# Designing a minibinder against a pentatricopeptide repeat protein

The target was a pentatricopeptide repeat-containing protein from Adineta ricciae, possibly a single domain of it.

Target sequence: MAVSFVVPFRLVKSHYYTIMRTIVSSPQLNIELEMRRLNQKKQFTKTLDLFDKHQNHGTLTDRIIVQALKACTQLGSLERGQNIHKKLSSQLKNDIYVQTSLIHFYSKFALFV

Starting binder, 78 residues: MIEELEKFEEKLRKNGYFKVAKVIKNFIKLLKSSSKSEIQMIIDEMLEIVEENLKSGSKEGKEIIERLEEILEDMINQ

Structure prediction before any mutation:
């Protein structure tokens, strides 16, 4: 089967449509972008509400965790941030952006120890 | 190379800047376990968080930031 004989147009077109569908998740929230928008508007409680709705049925990325930790930091919510930290996968615990966000988060509470 | 940063953290801690010293100590740990390509990002974040935890407009805060920047610049240029 010679699928590749239309590589310049037909295969690229088929591949292009598949890539565009994957990149553009248009009917669903791009949760990281919405969380960032909410944080920029200082609506930190709404950020965490959106995080809670997503974490049960969506993939948690480093970008999503960073935005959730930023909201916890700004709200002064030690318990929420500690729960997020505790539930991180080992891959996310070793992520450099997550680690810097955790340092920022815990810096807000260092005065209590 | 990190020795100057460690000495600065100790100086801040002994002079009562416990929160800032704690931040720097945690970033020192991160620097020790990080690749060379990650160092610039770590330094940028450290400066942002340290500045955030100093009193705005204070002479002492400005001196701390300036000294920290000097130490970190020397680290990068080596």
């Amino acid at each position: 089967m010679a699928v590749s004989f239309v590589v310049p147009f037909r295969l690229v077109k088929s591949h292009y449509y598949t890539i565009m569908r994957t990149i553009v998740s248009s009917p669903q929230l791009n949760i990281e972008l919405e969380m960032r928008r909410l944080n920029q508007k200082k609506q930190f409680t709404k950020t965490l509400d959106l995080f809670d709705k997503h974490q049960n049925h969506g993939t948690l990325t480093d970008r999503i965790i960073v935005q959730a930790l930023k909201a916890c930091t700004q709200l002064g919510s030690l318990e929420r941030g500690q729960n997020i930290h505790k539930k991180l996968s080992s891959q996310l615990k070793n992520d450099i952006y997550v680690q810097t966000s955790l340092i920022h988060f815990y810096s807000k509470f260092a005065l209590f120890v | 190379m990190i020795e100057e940063l460690e000495k600065f953290e100790e100086k801040l801690r002994k002079n009562g800047y416990f929160k800032v010293a704690k931040v720097i100590k945690n970033f020192i740990k991160l620097l020790k376990s990080s690749s060379k390509s990650e160092i610039q990002m770590i330094i940028d974040e450290m400066l942002e968080i340290v500045e955030e935890n100093l009193k705005s407009g204070s002479k002492e805060g400005k001196e701390i930031i300036e000294r920290l920047e000097e130490i970190l610049e020397d680290m990068i240029n080596q």

The site was a helical surface with hydrophobic and polar parts. Binder helices 2 and 3 lay against the target's Ile96, Tyr97, Gln99, Thr100 and Ile103, while the binder's Glu52 reached the target's His104 and Lys108.

All structures and outcomes here were computed, with each verdict resting on a predicted interface and none on an experiment. Each mutant was made from the best design so far and compared with it.

## K22E

The binder's Lys22, in helix 2, only grazed the target's Ala110. Reversing its charge was predicted to be beneficial, and the mutation was kept. The pose shifted and Glu22 made no steady contact, so no direct interaction explained the gain. An acid may simply suit a site with basic residues such as the target's Lys108.

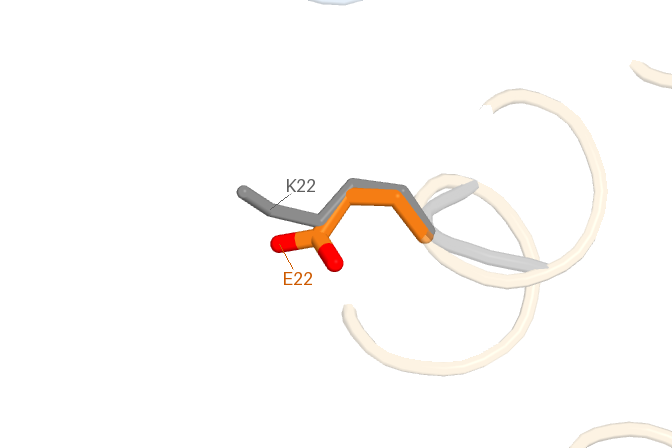
K22E with the old binder laid onto the new pose, the old side chain gray and the new orange; target residues, blue in the close-ups, are too distant to appear here. These views use one predicted model apiece and draw its polar contacts as dashes; some don't hold up in repeat predictions, and the text doesn't count them.

## S34A, S37E and M41F

The binder's Ser34, in a loop, and Ser37, in helix 3, had no steady contacts, while Met41 in helix 3 lay against the target's Ile96, Tyr97 and Thr100. The triple mutant scored above the best design so far and replaced it.

Ala34 stayed clear of the target, Glu37 brushed its Tyr97, and Phe41 rested on its Tyr97 and Thr100. The binder's Glu38 also gained contact with target Tyr97, and Glu45 and Glu48 with target His104, although Leu30 left target Ile96. Aromatic packing by Phe41 is a plausible cause, but no mutation was isolated.

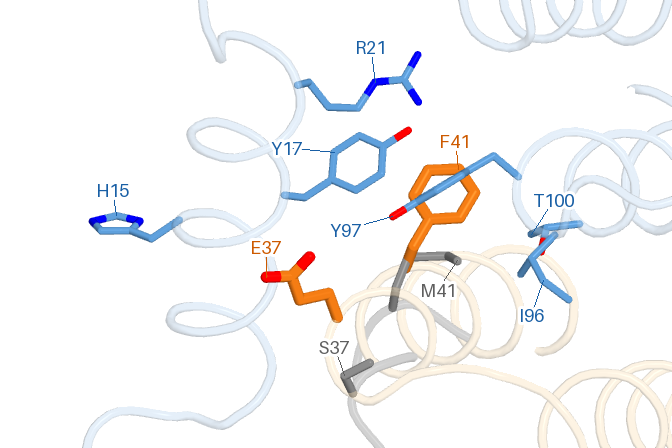
M41F and S37E with the target's Tyr17, Ile96, Tyr97 and Thr100.

## E73T

In helix 4, the binder's Glu73 leaned on the target's Phe9. Threonine there was predicted to be neutral and was not adopted. It just reached the target's Val6, and the binder's Asp44 and Glu69 lost contact with target Lys13 and Arg10, respectively. These contacts appeared dispensable.

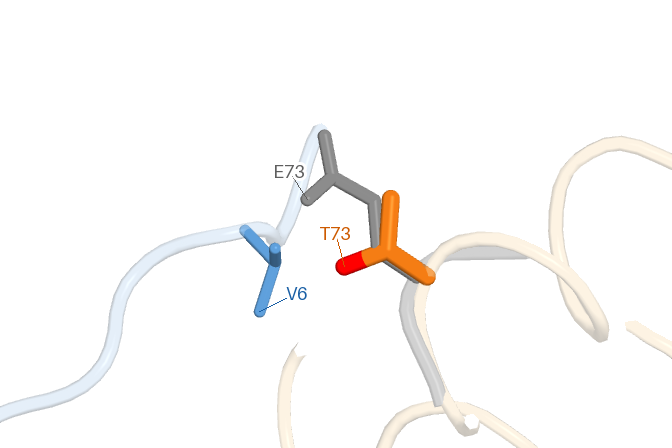
E73T near the target's Val6, with the old binder laid onto the new pose.

## E37Q

The binder's Glu37 had only a glancing contact with the target's Tyr97. The glutamine mutant scored about level and was set aside. Gln37 kept that light touch, suggesting that the charge mattered little, while the binder's Glu73 left target Phe9.

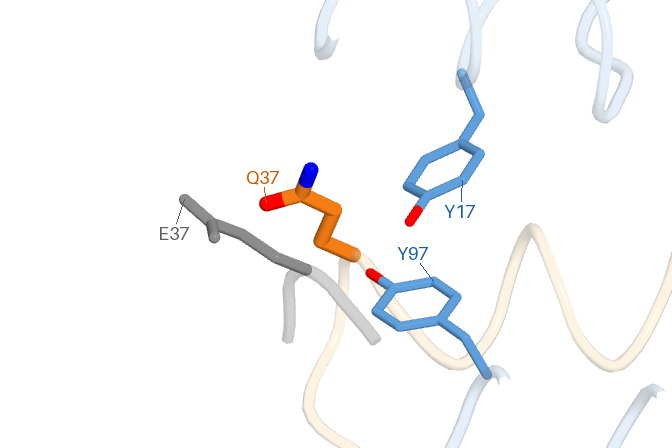
E37Q beside the target's Tyr17 and Tyr97.

## I42T

Ile42, in binder helix 3, sat against the target's Ile96. Replacing it with threonine was predicted to impair binding, so isoleucine stayed. Thr42 hardly reached target Ile96. The binder also lost the Glu45 hydrogen bond and Glu48 packing at target His104, and the Leu47 contact with target Phe9. A smaller, more polar side chain probably covered the hydrophobic spot poorly and loosened the helix's fit.

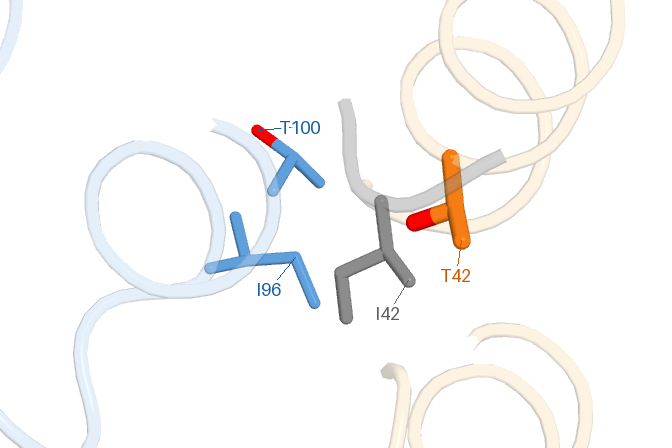
I42T with the target's Ile96 and Thr100.

## F41E

The binder's Phe41 covered the target's Tyr97 and Thr100. Glutamate was predicted to be deleterious and was dropped. Glu41 retained only the tyrosine contact, and the binder's Asp44 parted from target Lys13. A carboxylate offers less nonpolar surface than a ring and is costly to shield from water, which likely accounts for the loss.

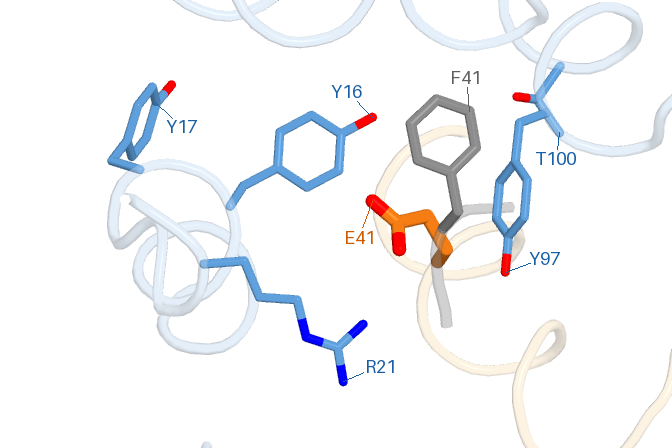
F41E with the target's Tyr17, Tyr97 and Thr100.

## E38A, E45R and E51Q

All three glutamates lay in binder helix 3. Glu38 contacted the target's Ile96 and Tyr97, Glu45 lay on its Thr100 and hydrogen-bonded to its His104, and Glu51 formed a salt bridge with its Arg10. This mutant scored far below the best design so far and was discarded.

Ala38 only skimmed target Ile96, and neither Arg45 nor Gln51 held a steady contact. In the shifted pose, the binder's Phe41 gained target Ile96, but Ile43, Asp44 and Leu47 lost their hold around target Phe9 and Lys13. Removing three acids and adding a base may have been unfavorable beside the target's basic residues, though the individual effects could not be separated.

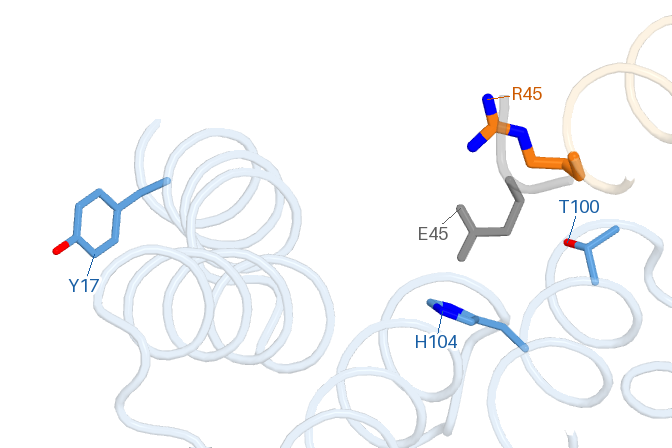
E45R with the target's Tyr17, Thr100 and His104.

## E51D

The binder's Glu51 was paired with the target's Arg10. Shortening it to aspartate was predicted to impair binding, and the mutation was not kept. The salt bridge disappeared, as did contacts from the binder's Ile43 and Leu47 to target Phe9 and from Glu48 to target His104. Aspartate was probably too short to reach the arginine, but the penalty could equally have come from the lost packing.

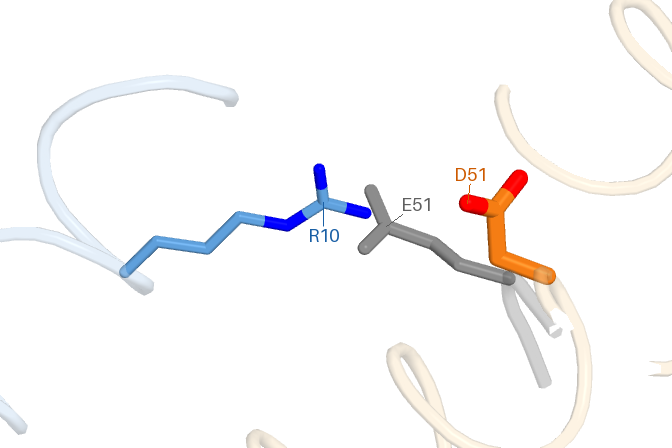
E51D and the target's Arg10.

## D44A

Asp44, in binder helix 3, rested against the target's Lys13. Alanine made no appreciable predicted difference and was not carried forward. Ala44 had no steady contact, the pose moved, and the binder's Ile43, Leu47 and Glu73 all left target Phe9. That patch therefore seemed less important than its exposed ring might suggest.

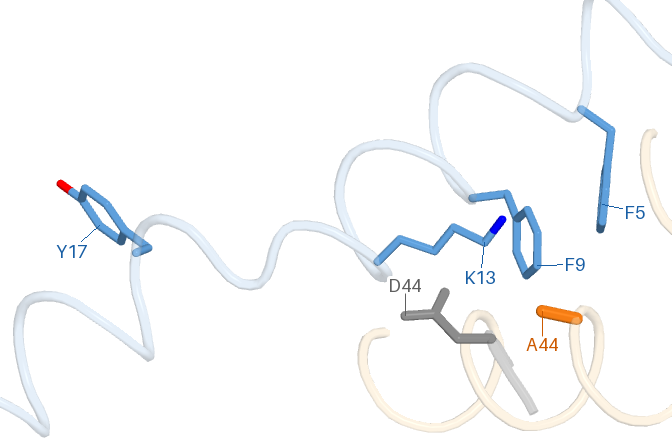
D44A with the target's Phe5, Phe9, Lys13 and Tyr17.

## I49V

The binder's Ile49, in helix 3, lay against the target's His104. Valine was predicted to improve binding, making this mutant the best design so far. Val49 touched the same histidine, so the contacts did not explain the gain. One less carbon may have let the helix sit more comfortably.

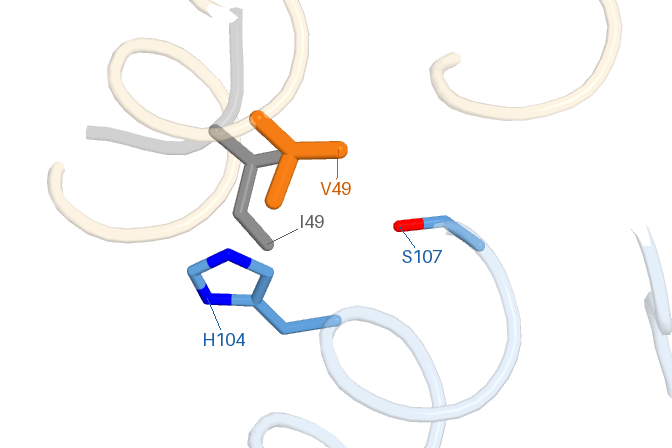
I49V beside the target's His104 and Ser107.

## E38Q

The binder's Glu38 lay across the target's Ile96 and Tyr97. Its amide counterpart was predicted to be neutral, and glutamate was retained. Gln38 kept both contacts, which apparently did not depend on charge.

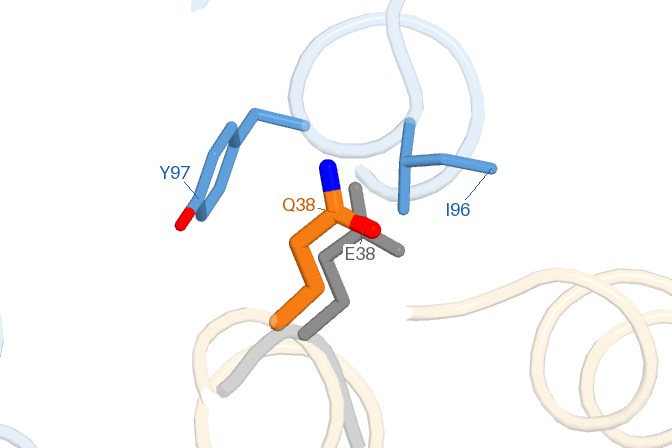
E38Q with the target's Ile96 and Tyr97.

## E51D with Val49 in place

The binder's Glu51 still formed its salt bridge with the target's Arg10. This time the aspartate mutant scored about the same as the best design so far, which stood. The bridge was lost again, but the other contacts survived. The earlier penalty may thus have reflected the wider loosening, including at target His104, more than the bridge itself.

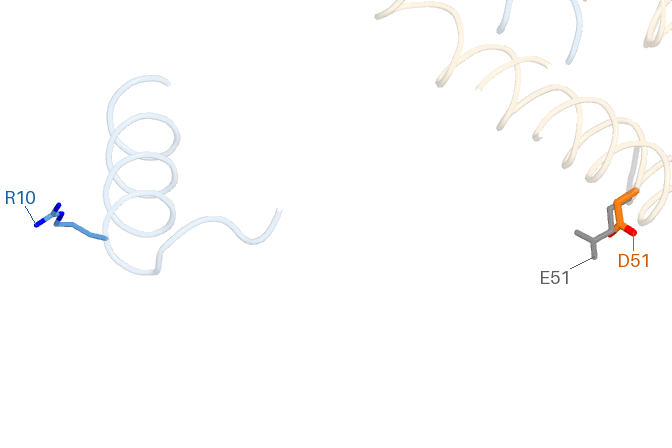
E51D near the target's Arg10.

## E48D

Glu48, in binder helix 3, was in contact with the target's His104. Aspartate left predicted binding essentially unchanged and was not adopted. Asp48 gave up the histidine for a salt bridge with target Arg10, so one interaction may have offset the other.

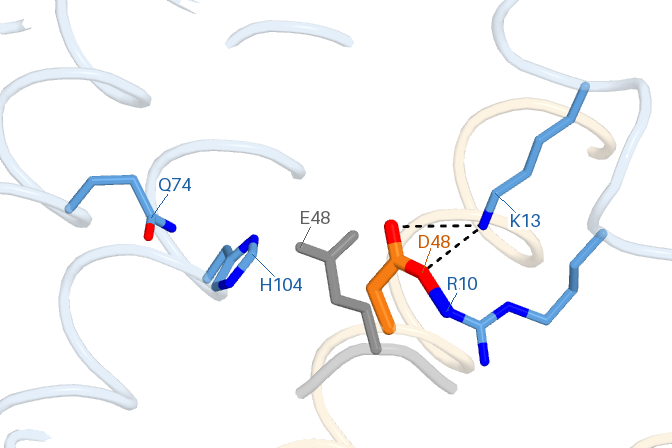
E48D among the target's Arg10, Lys13, Gln74 and His104.

## E38A

The binder's Glu38, resting on the target's Ile96 and Tyr97, was now cut back to alanine alone. The mutation was predicted to be neutral and was not kept. Ala38 still met both residues, and the binder's Leu30 regained target Ile96. The outer part of the glutamate seemed unnecessary, which pointed toward E45R or E51Q in the earlier large loss, although the background had since changed.

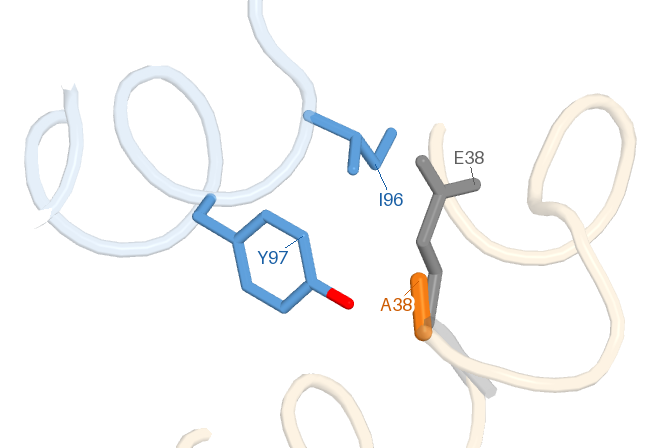
E38A against the target's Ile96 and Tyr97.

## E38D, E45D and E73L

The binder's Glu38 touched the target's Ile96 and Tyr97, Glu45 lay on its Thr100 and hydrogen-bonded to its His104, and Glu73 by then had no steady contact. The combination was predicted to be strongly deleterious and was rejected.

Asp38 kept only target Ile96, and Leu73 made no steady contact. Asp45 hydrogen-bonded to target Thr100 instead of His104, the pose shifted, and the binder's Glu48 also left the histidine. Since positions 38 and 73 had tolerated other substitutions, the shortened acid at 45 was the likeliest cause, but it was not tested alone.

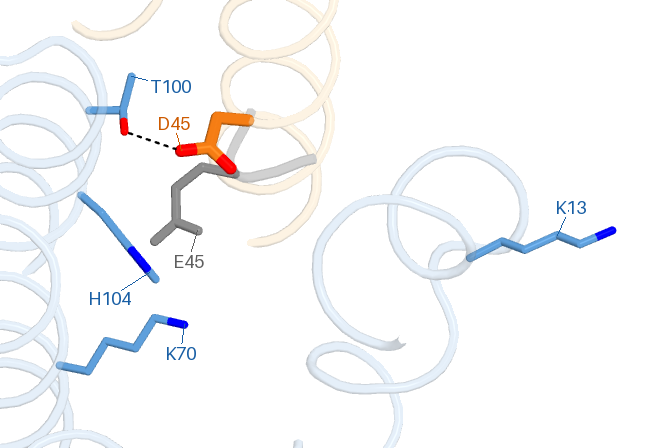
E45D with the target's Lys13, Lys70, Thr100 and His104.

## V23M, N26V and D44L

In binder helix 2, Val23 met the target's Phe112 and Asn26 its Ile103, while Asp44 in helix 3 touched its Lys13. The mutant scored below the best design so far and went no further.

Met23 reached target Ser107 as well as Phe112, Val26 stayed on target Ile103, and Leu44 had no steady partner. The pose changed, taking the binder's Phe27 off target Thr100. The added hydrophobic bulk may have displaced helix 2, but no single mutation could be blamed.

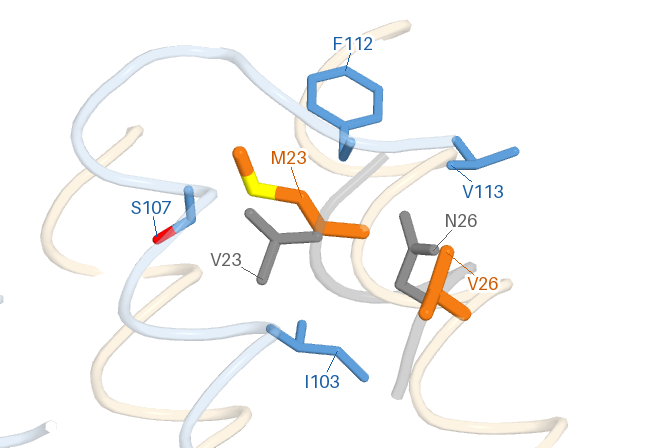
V23M and N26V with the target's Ile103, Ser107, Phe112 and Val113.

## N26W

The binder's Asn26 sat on the target's Ile103. Tryptophan was predicted to be neutral, so asparagine remained. Trp26 kept that contact and extended to the target's Phe112 and Val113. These belong to a loop at the chain's end, where extra coverage may be worth little.

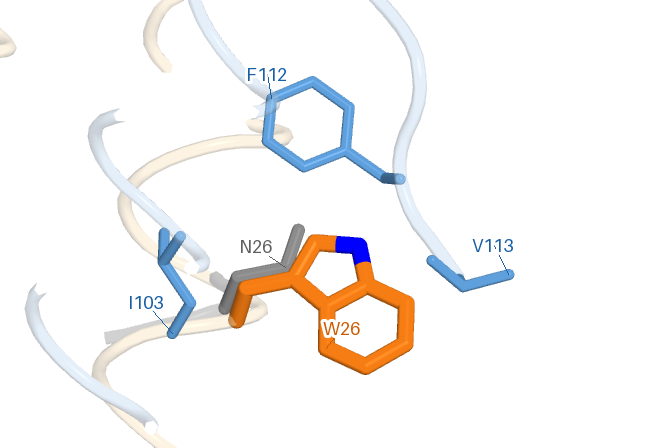
N26W with the target's Ile103, Phe112 and Val113.

## The final design

The best design overall was the I49V mutant, which also carried K22E, S34A, S37E and M41F. It scored far above the starting binder, and its interface was predicted with confidence.

Final sequence: MIEELEKFEEKLRKNGYFKVAEVIKNFIKLLKSASKEEIQFIIDEMLEVVEENLKSGSKEGKEIIERLEEILEDMINQ

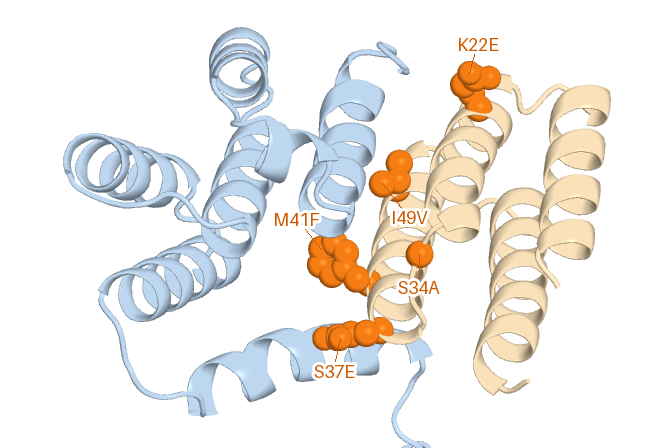
The final complex, with the target pale blue, the binder pale orange and side chains that differ from the start as orange spheres.

## What this target wants from a binder

The predictions favored nonpolar cover over the target's Ile96, Tyr97, Thr100 and Ile103. Binder Phe41 and Ile42 were the best-supported anchors, since polar replacements at either were predicted to impair binding. Phe27 and Leu30 covered the neighboring surface but were never varied.

Around the target's His104, the predictions favored a compact valine at binder position 49, alongside hydrogen bonds from Glu45 and Glu52. Both large losses involved replacing Glu45, always with other mutations, so keeping its length and charge is the cautious choice. Glutamate was also favored over lysine at binder position 22.

Binder positions 37, 38, 44, 48 and 73 tolerated the single mutations tried, while shortening Glu51 was neutral or deleterious depending on the background. Extra contact with the target's terminal loop brought no predicted gain. The main things to avoid are polar side chains at binder positions 41 and 42, and combinations that pull helix 3 away from the target's His104.